# Redesigning a nanobody against a bacterial ABM domain-containing protein

The target is a bacterial ABM domain-containing protein: MIAVMFEVELKLDQVDTYFELAHSLKASLVKMPGFISIERFQSLSEREEGKPAKVLSLSFWQDEAAVANWRQQTEHNQAQNLGREQVFNDYRIRVAQVVRDYGLHRRDDAPK

The starting nanobody, our first working design: QLQLVESGGGLVQPGGSLRLSCEASGFTSDPGVMGWYRQAPGKQRELVAYITYRGKAYYADSVKGRFTISRDNAKNTVYLQMNSLRPEDTAIYYCAKIGLDLDGGLYNYWGKGTPVTVSS

The two are predicted to dock like this:
């Protein structure tokens, strides 16, 4: 299982724009083979100082091939006119393999 | 299939007004964030305005106060009211759907464009 972590620092006046774009992205992601889930989290620590909003978009995928297939489709359909600096101050992406997956009730993958 | 069809372009005198329309079809869900870009001869395509599905509008500095973007979600149509037109507004105007990908990229789905000429 692959986690894709998209950390984004938004321009203060673009928070609503970002969340509408993210909503539309989710609608297309649920159709993709190997997509598991996506959720968004807003940072609590930096919001109140006039700093740009910081959001984590966390998605889970069956494998790297599923992520690669989504990326290839996006690249084929992308216009070259990317408005990244209109919405973002900065962003960072990390792709990671999930080595253990357990919770309060599901303990099968918990450390022995 | 997504289709964006622009209309309302034409020839207008400086200080005049035009209203552009863009009808969107082929969506399986709401059309999301939509907008207008323009391209003058020999120049790069540039953002003019965009509007969220909930109606929040954003404008390039060069058109702020003169242009108004609006939408009718029942008709899947986006409008650009262009007032106080200037010769530098002469361009092909493109309707766009704006989307987000997993890499934080913004992408645009384009219409065919509608020409606007502002000449004295």
């Amino acid at each position: 299982m692959i986690a894709v972590m998209f950390e984004v620092e938004l321009k203060l006046d673009q928070v609503d724009t970002y969340f509408e774009l993210a909503h539309s992205l989710k609608a297309s992601l649920v159709k993709m083979p190997g997509f598991i889930s996506i959720e968004r989290f807003q940072s609590l620590s930096e919001r109140e100082e006039g700093k740009p909003a910081k959001v984590l978009s966390l998605s889970f995928w069956q494998d790297e091939a599923a992520v690669a297939n989504w990326r290839q489709q996006t690249e084929h359909n992308q216009a070259q006119n990317l408005g990244r600096e209109q919405v973002f101050n900065d962003y960072r992406i990390r792709v990671a393999q999930v080595v253990r997956d357990y919770g309060l009730h599901r303990r099968d993958d918990a450390p022995k | 299939q997504l289709q964006l069809v622009e209309s309302g372009g034409g020839l207008v005198q400086p200080g005049g007004s035009l209203r552009l329309s863009c009808e969107a079809s082929g969506f399986t869900s709401d059309p999301g964030v939509m907008g207008w870009y323009r391209q003058a001869p020999g120049k790069q395509r540039e953002l003019v305005a965009y509007i969220t599905y909930r109606g929040k509008a954003y404008y390039a500095d060069s058109v702020k106060g003169r242009f108004t973007i609006s939408r009718d979600n029942a008709k899947n149509t986006v409008y650009l009211q262009m007032n106080s037109l200037r010769p530098e507004d002469t361009a092909i105007y493109y309707c766009a759907k704006i989307g987000l990908d997993l890499d934080g990229g913004l992408y645009n789905y384009w219409g065919k464009g509608t020409p606007v000429t502002v000449s004295s």

Every structure and binding effect here is computed rather than measured. Residues are numbered sequentially along each chain.

1. The binder's Tyr50 hydrogen-bonds to target Gln14 and touches Thr17, while its Thr52 rests on target Thr17 and Glu20. Is a variant with asparagine in place of Tyr50 and tyrosine in place of Thr52 going to bind worse? Yes, it is predicted to. No reliable pose emerges, so contacts cannot explain why, and we keep the starting design.

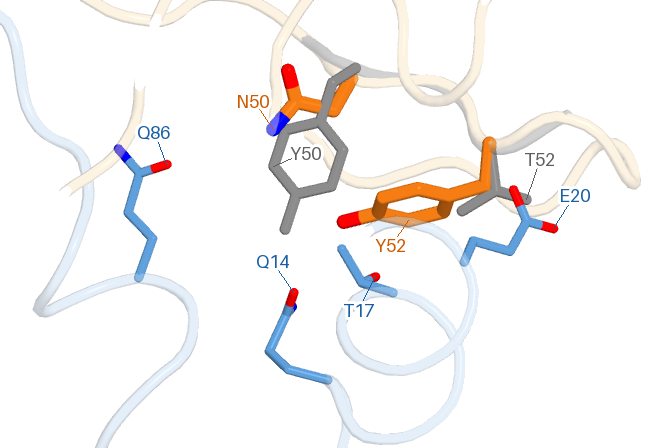
Binder Asn50 and Tyr52 laid onto the earlier pose near target Gln14, Thr17 and Glu20, with old side chains gray, new ones orange and target residues blue. Each close-up shows one of several predicted models, with close polar atoms joined by dashes; some don't hold up in repeat predictions, and the text doesn't count them.

2. Binder Asp103 forms a salt bridge with target Arg71, and binder Asn108 grazes target Ala79. Is the binder worse with aspartate in place of Thr52, tyrosine in place of Asp103 and valine in place of Asn108? Yes, modelled binding weakens, and the pose is uncertain. Losing the salt bridge could hurt, as could placing a negative charge beside target Glu20.

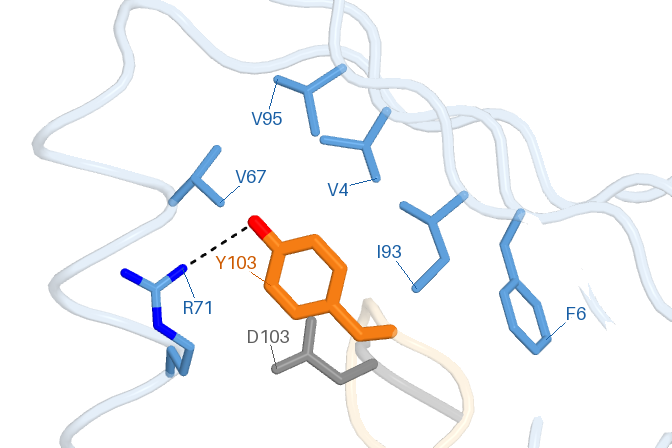
Tyrosine in place of Asp103, near target Phe6, Arg71 and Ile93.

3. Binder Tyr58 hydrogen-bonds to target Asp13 and Thr17, binder Gly99 brushes target Leu21, and binder Leu100 sits against target Tyr18, Leu21, Leu25 and Phe88. Which way does affinity move with phenylalanine in place of Tyr58, isoleucine in place of Gly99 and methionine in place of Leu100? Upward, by prediction, and this becomes the working design. Phe58 leans on target Asp13 and Gln14, Ile99 remains peripheral, and Met100 meets target Tyr18, Leu21 and Ala22. Flexible methionine may suit this hydrophobic patch, though its contribution is not isolated.

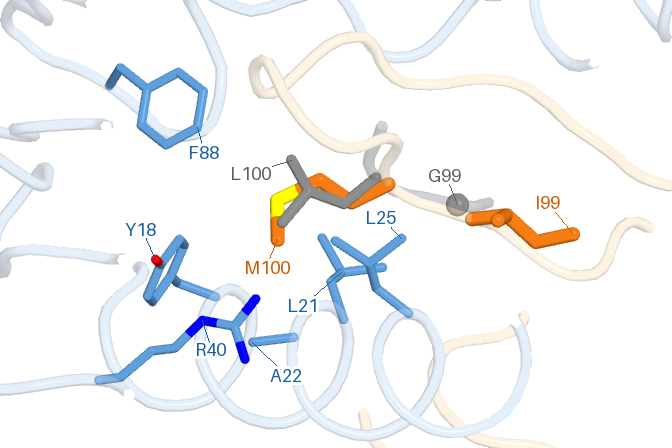
Methionine in place of Leu100 and isoleucine in place of Gly99, near target Tyr18, Leu21 and Ala22.

4. Binder Tyr50 still bonds to target Gln14, and binder Met100 occupies that hydrophobic patch. Will glutamine in place of Tyr50 and phenylalanine in place of Met100 weaken binding? Yes, the prediction is far worse, with no dependable pose. A rigid ring may not fit where methionine can bend.

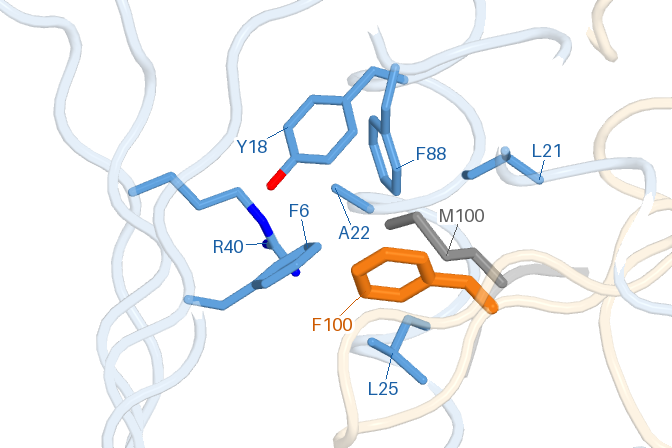
Phenylalanine in place of Met100, near target Tyr18, Leu21 and Phe88.

5. Binder Phe58 touches target Asp13 and Gln14, binder Asp103 now meets target Ile93, and binder Gly104 skims target Phe6, Arg84 and Phe88. Is the binder worse with lysine in place of Phe58, leucine in place of Asp103 and tryptophan in place of Gly104? Yes, it is expected to bind far worse. It cannot be placed reliably, so crowding by tryptophan is only a guess.

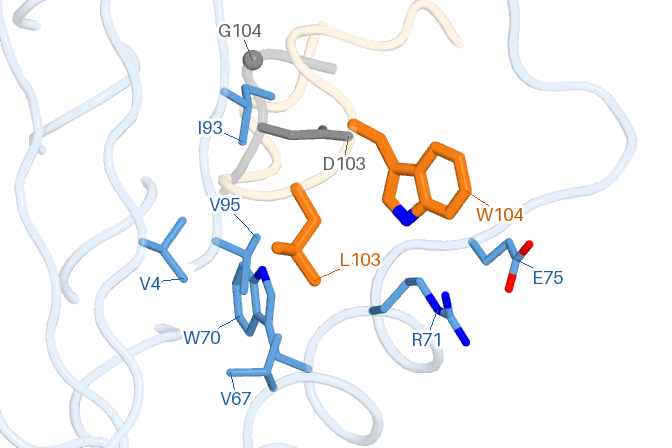
Leucine in place of Asp103 and tryptophan in place of Gly104, near target Trp70, Arg71 and Ile93.

6. Binder Ser29 has no lasting contact, and binder Gly105 just reaches target Arg84. Where does affinity go with phenylalanine in place of Ser29 and serine in place of Gly105? Predicted affinity rises, and both changes are kept. Phe29 still lacks a steady partner and Ser105 only brushes target Asn81, so the benefit may be indirect. Elsewhere, binder Lys97 gains a hydrogen bond to target Ser24, while bonds to target Gln14 and Glu20 are lost.

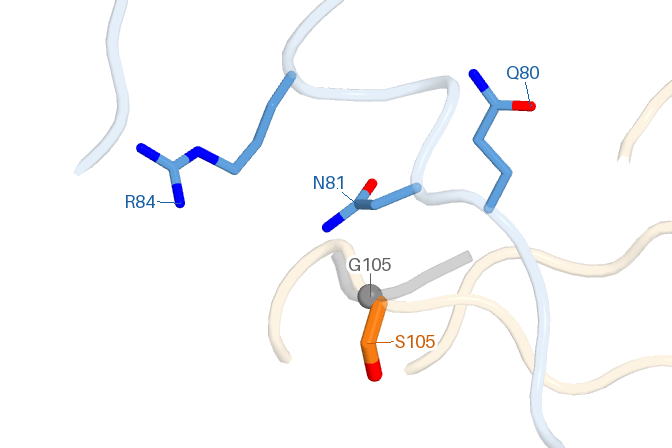
Serine in place of Gly105, near target Gln80, Asn81 and Arg84.

7. Binder Met100 lies against target Tyr18, Leu21 and Phe88, with a backbone hydrogen bond to Leu21, while binder Gly104 makes only glancing contacts. Will a variant with leucine in place of Met100 and serine in place of Gly104 bind worse? Yes, computed binding is weaker. Ser104 settles against target Phe6, Phe88 and Tyr91, but Leu100, though still on the patch, lacks the backbone bond. Branched leucine may seat the loop less well.

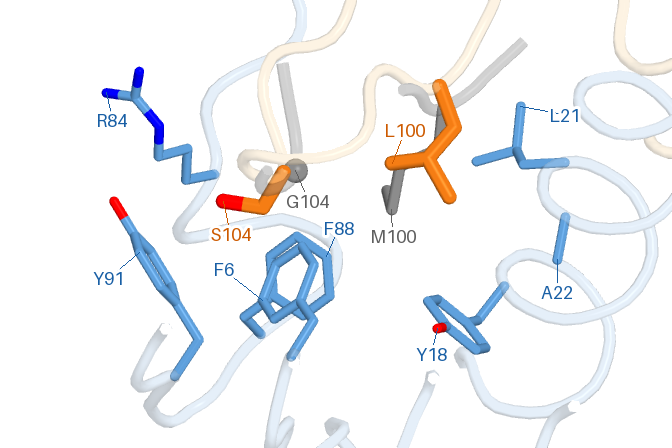
Leucine in place of Met100 and serine in place of Gly104, near target Phe6, Leu21 and Phe88.

8. Binder Asp30 hydrogen-bonds to target Ser24, and binder Lys56 to the backbone of target Asp13. Is the binder worse with arginine in place of Asp30 and serine in place of Lys56? No, it is predicted to bind about the same, and the working design stays. The new residues only graze target His23 and Asp16, but fresh hydrogen bonds from binder Tyr50 and Thr52 may compensate.

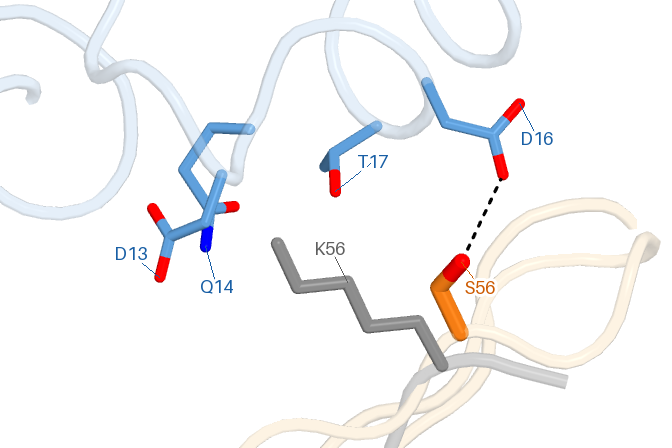
Serine in place of Lys56, near target Asp13 and Asp16.

9. Binder Phe29 has no steady partner, whereas binder Ile98 touches target Leu21 and Leu82. Which way does affinity shift with tryptophan in place of Phe29 and methionine in place of Ile98? Downward, in the model. Trp29 reaches target Ser24 and Ala27, but Met98 keeps only target Leu21. The pose shifts, and lost packing around target Leu82 may outweigh the new contacts.

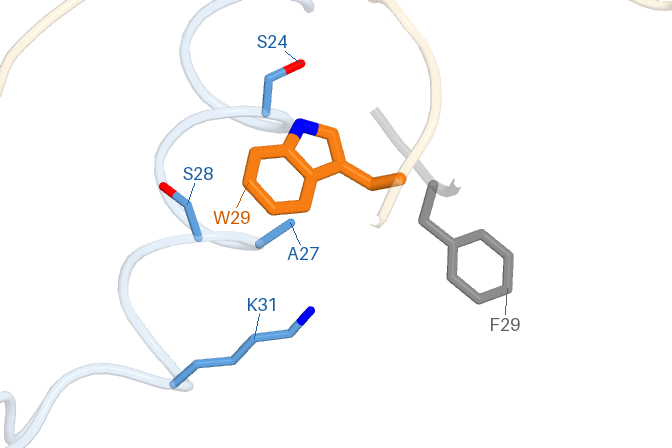
Tryptophan in place of Phe29, near target Ser24 and Ala27, with the old binder laid onto the new pose.

10. In the working design, Phe58 rests on target Gln86, and binder Asp103 pairs with target Arg71. Will tryptophan in place of Phe58 and glycine in place of Asp103 make binding worse? Yes, far worse by prediction, and no trustworthy pose appears. Glycine removes the charge and may loosen the loop, while the larger ring may not fit.

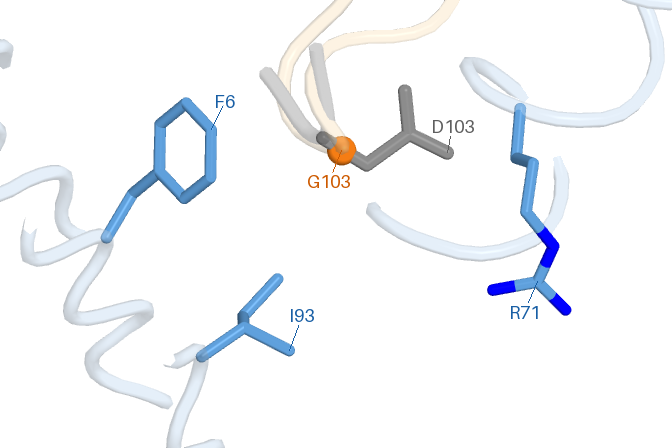
Glycine in place of Asp103, near target Phe6, Arg71 and Ile93.

11. Binder Asp101 hydrogen-bonds to target Trp70 and Thr74, and binder Leu106 lies against target Asn81 and Leu82. Is the binder worse with glycine in place of Asp101 and aspartate in place of Leu106? Yes, modelled binding drops. Gly101 hardly reaches the target, while Asp106 keeps the same neighbors and bonds to the backbone of target Leu82. That bond may not repay the cost of putting a charge against a greasy side chain.

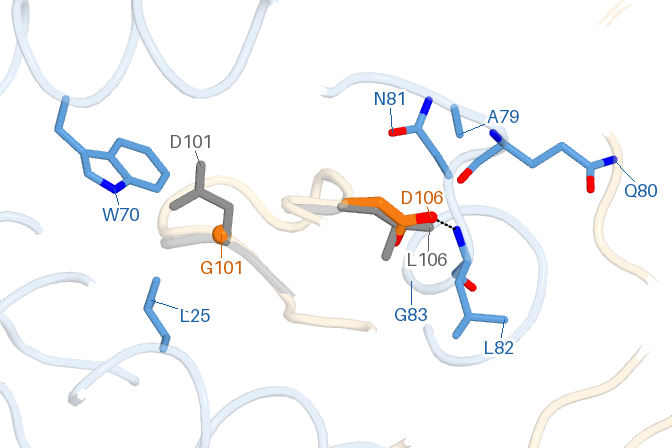
Aspartate in place of Leu106 and glycine in place of Asp101, near target Trp70, Asn81 and Leu82.

12. Binder Tyr50 now touches target Leu82, and binder Asp101 still bonds to target Trp70 and Thr74. Where does affinity go with threonine in place of Tyr50 and glycine in place of Asp101? Predicted affinity rises sharply, giving a new working design. The pose shifts, Thr50 hydrogen-bonds to target Gln86, and the binder's framework residues Tyr37 and Arg45 close onto target Leu82. Gly101 makes only faint contacts. Smaller side chains may let the binder reseat, but since Gly101 also appears in variant 11, it does not guarantee a gain.

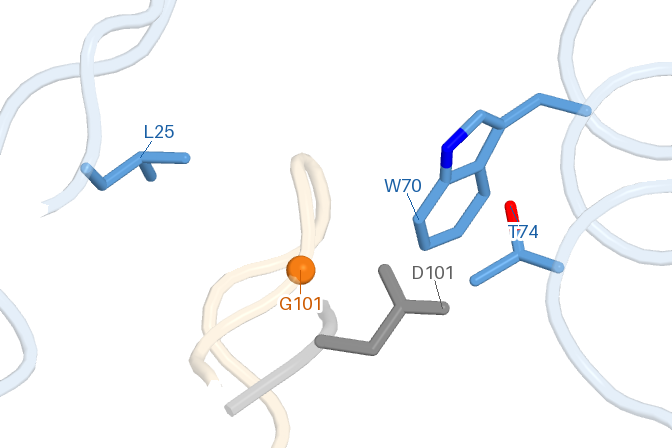
Glycine in place of Asp101, near target Leu25, Trp70 and Thr74.

13. Binder Phe58 touches target Gln14, while binder Ser105 meets target Phe6 and hydrogen-bonds to Arg84. Will a variant with tyrosine in place of Phe58 and glutamine in place of Ser105 bind worse? Yes, it is expected to. Both positions keep their partners and add packing, so their contacts do not explain the drop. It may reflect binder Asn108 losing its bond to the backbone of target Leu82.

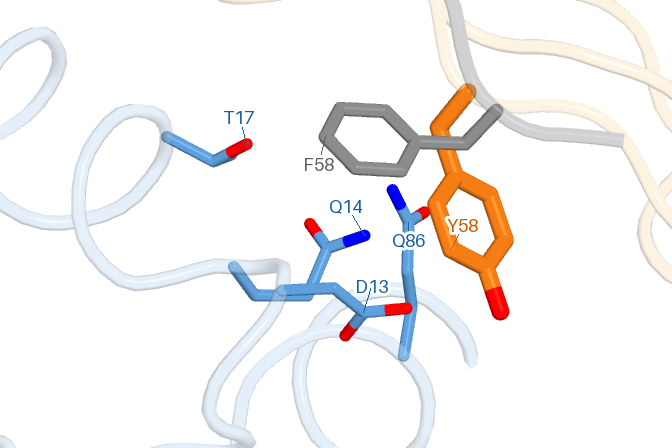
Tyrosine in place of Phe58, near target Asp13 and Gln14.

14. Binder Ile98 sits on target Gly83, and binder Tyr107 on target Trp70, Thr74 and Glu75. Is the binder worse with tyrosine in place of Ile98 and phenylalanine in place of Tyr107? Yes, computed binding is far weaker. Tyr98 meets target Leu21 instead, and binder Phe107 touches target Thr74 and Ala79. Binder Pro31, Thr50 and Thr52 all lose packing, suggesting a disturbance across the interface.

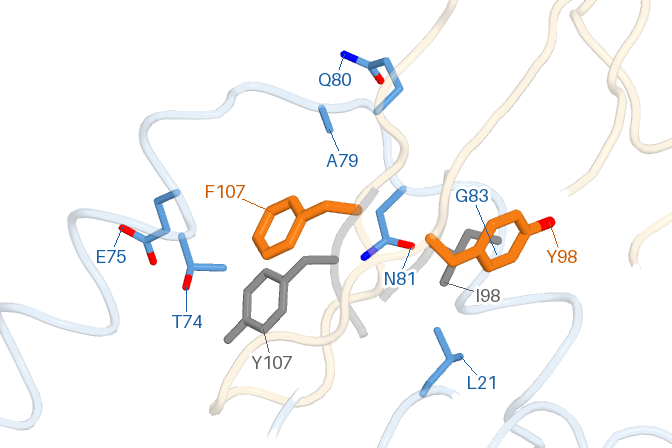
Phenylalanine in place of Tyr107 and tyrosine in place of Ile98, near target Leu21, Thr74 and Gly83.

15. Binder Val33 touches target Leu21, and binder Ile98 remains on target Gly83. Which way does affinity move with tyrosine in place of both Val33 and Ile98? Steeply downward, by prediction, with no credible pose. Both variants carrying Tyr98 fare badly, hinting at too little room for a ring, although neither tests it alone.

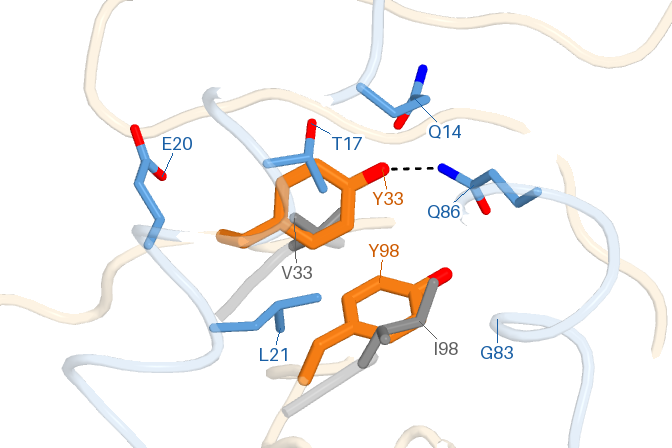
Tyrosine in place of Val33 and Ile98, near target Leu21, Gly83 and Gln86.

16. Binder Asp30 only brushes target Ser24, whereas binder Asn108 hydrogen-bonds to target Asn81 and the backbone of Leu82 and Gly83. Will serine in place of Asp30 and leucine in place of Asn108 weaken binding? Yes, the predicted loss is large. Ser30 has no stable contact, Leu108 merely grazes target Gln78, and the pose shifts, breaking binder Thr50's bond to target Gln86. Leucine's side chain cannot form hydrogen bonds, making it the likelier cause.

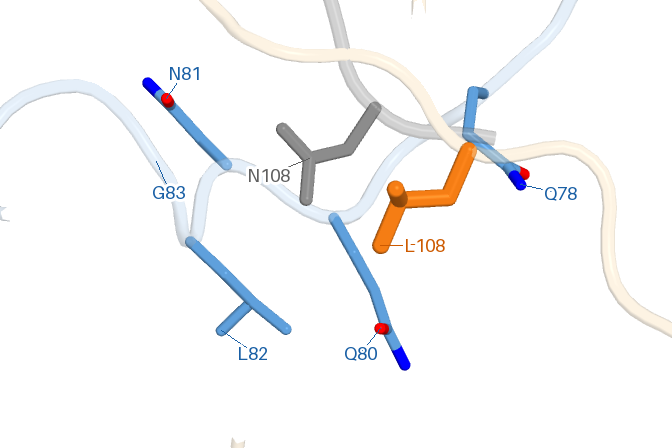
Leucine in place of Asn108, near target Asn81, Leu82 and Gly83.

The best design overall is variant 12, predicted to bind far better than the start and with a confidently modelled interface: QLQLVESGGGLVQPGGSLRLSCEASGFTFDPGVMGWYRQAPGKQRELVATITYRGKAFYADSVKGRFTISRDNAKNTVYLQMNSLRPEDTAIYYCAKIIMGLDGSLYNYWGKGTPVTVSS

It carries Phe29, Thr50, Phe58, Ile99, Met100, Gly101 and Ser105 from variants 3, 6 and 12.

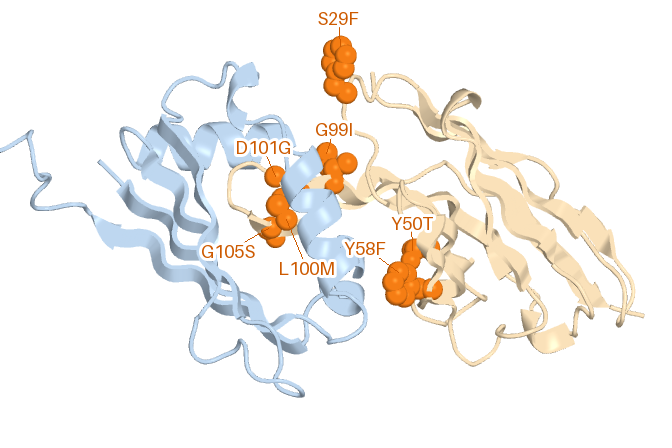
The final complex, with the target pale blue, the binder pale orange and side chains that differ from the start as orange spheres.

What does this target want? The predictions favor a hydrophobic CDR3, the nanobody's third binding loop. Its flexible Met100 covers target Tyr18, Leu21, Ala22 and Leu25. Its Leu102, never varied, nestles among target Val30, Met32, Phe35, Trp61 and Trp70. Its Leu106 meets target Leu21, Val87 and Phe88, and its Tyr107 lies along target Trp70 and Thr74.

Around that core, they favor compact polar side chains on the binder: Thr50 for target Gln86, Thr52 for target Glu20, Ser105 for target Arg84, and Asn108 for the backbone of target Leu82 and Gly83. Binder Lys56 adds a salt bridge to target Asp16, and the framework covers target Leu82.

The predictions argue against aromatic rings at binder positions 33, 52, 98, 100 and 104, a negative charge at 106, and replacing Asp103 or Asn108. Because every variant combines changes, each of these preferences remains an inference.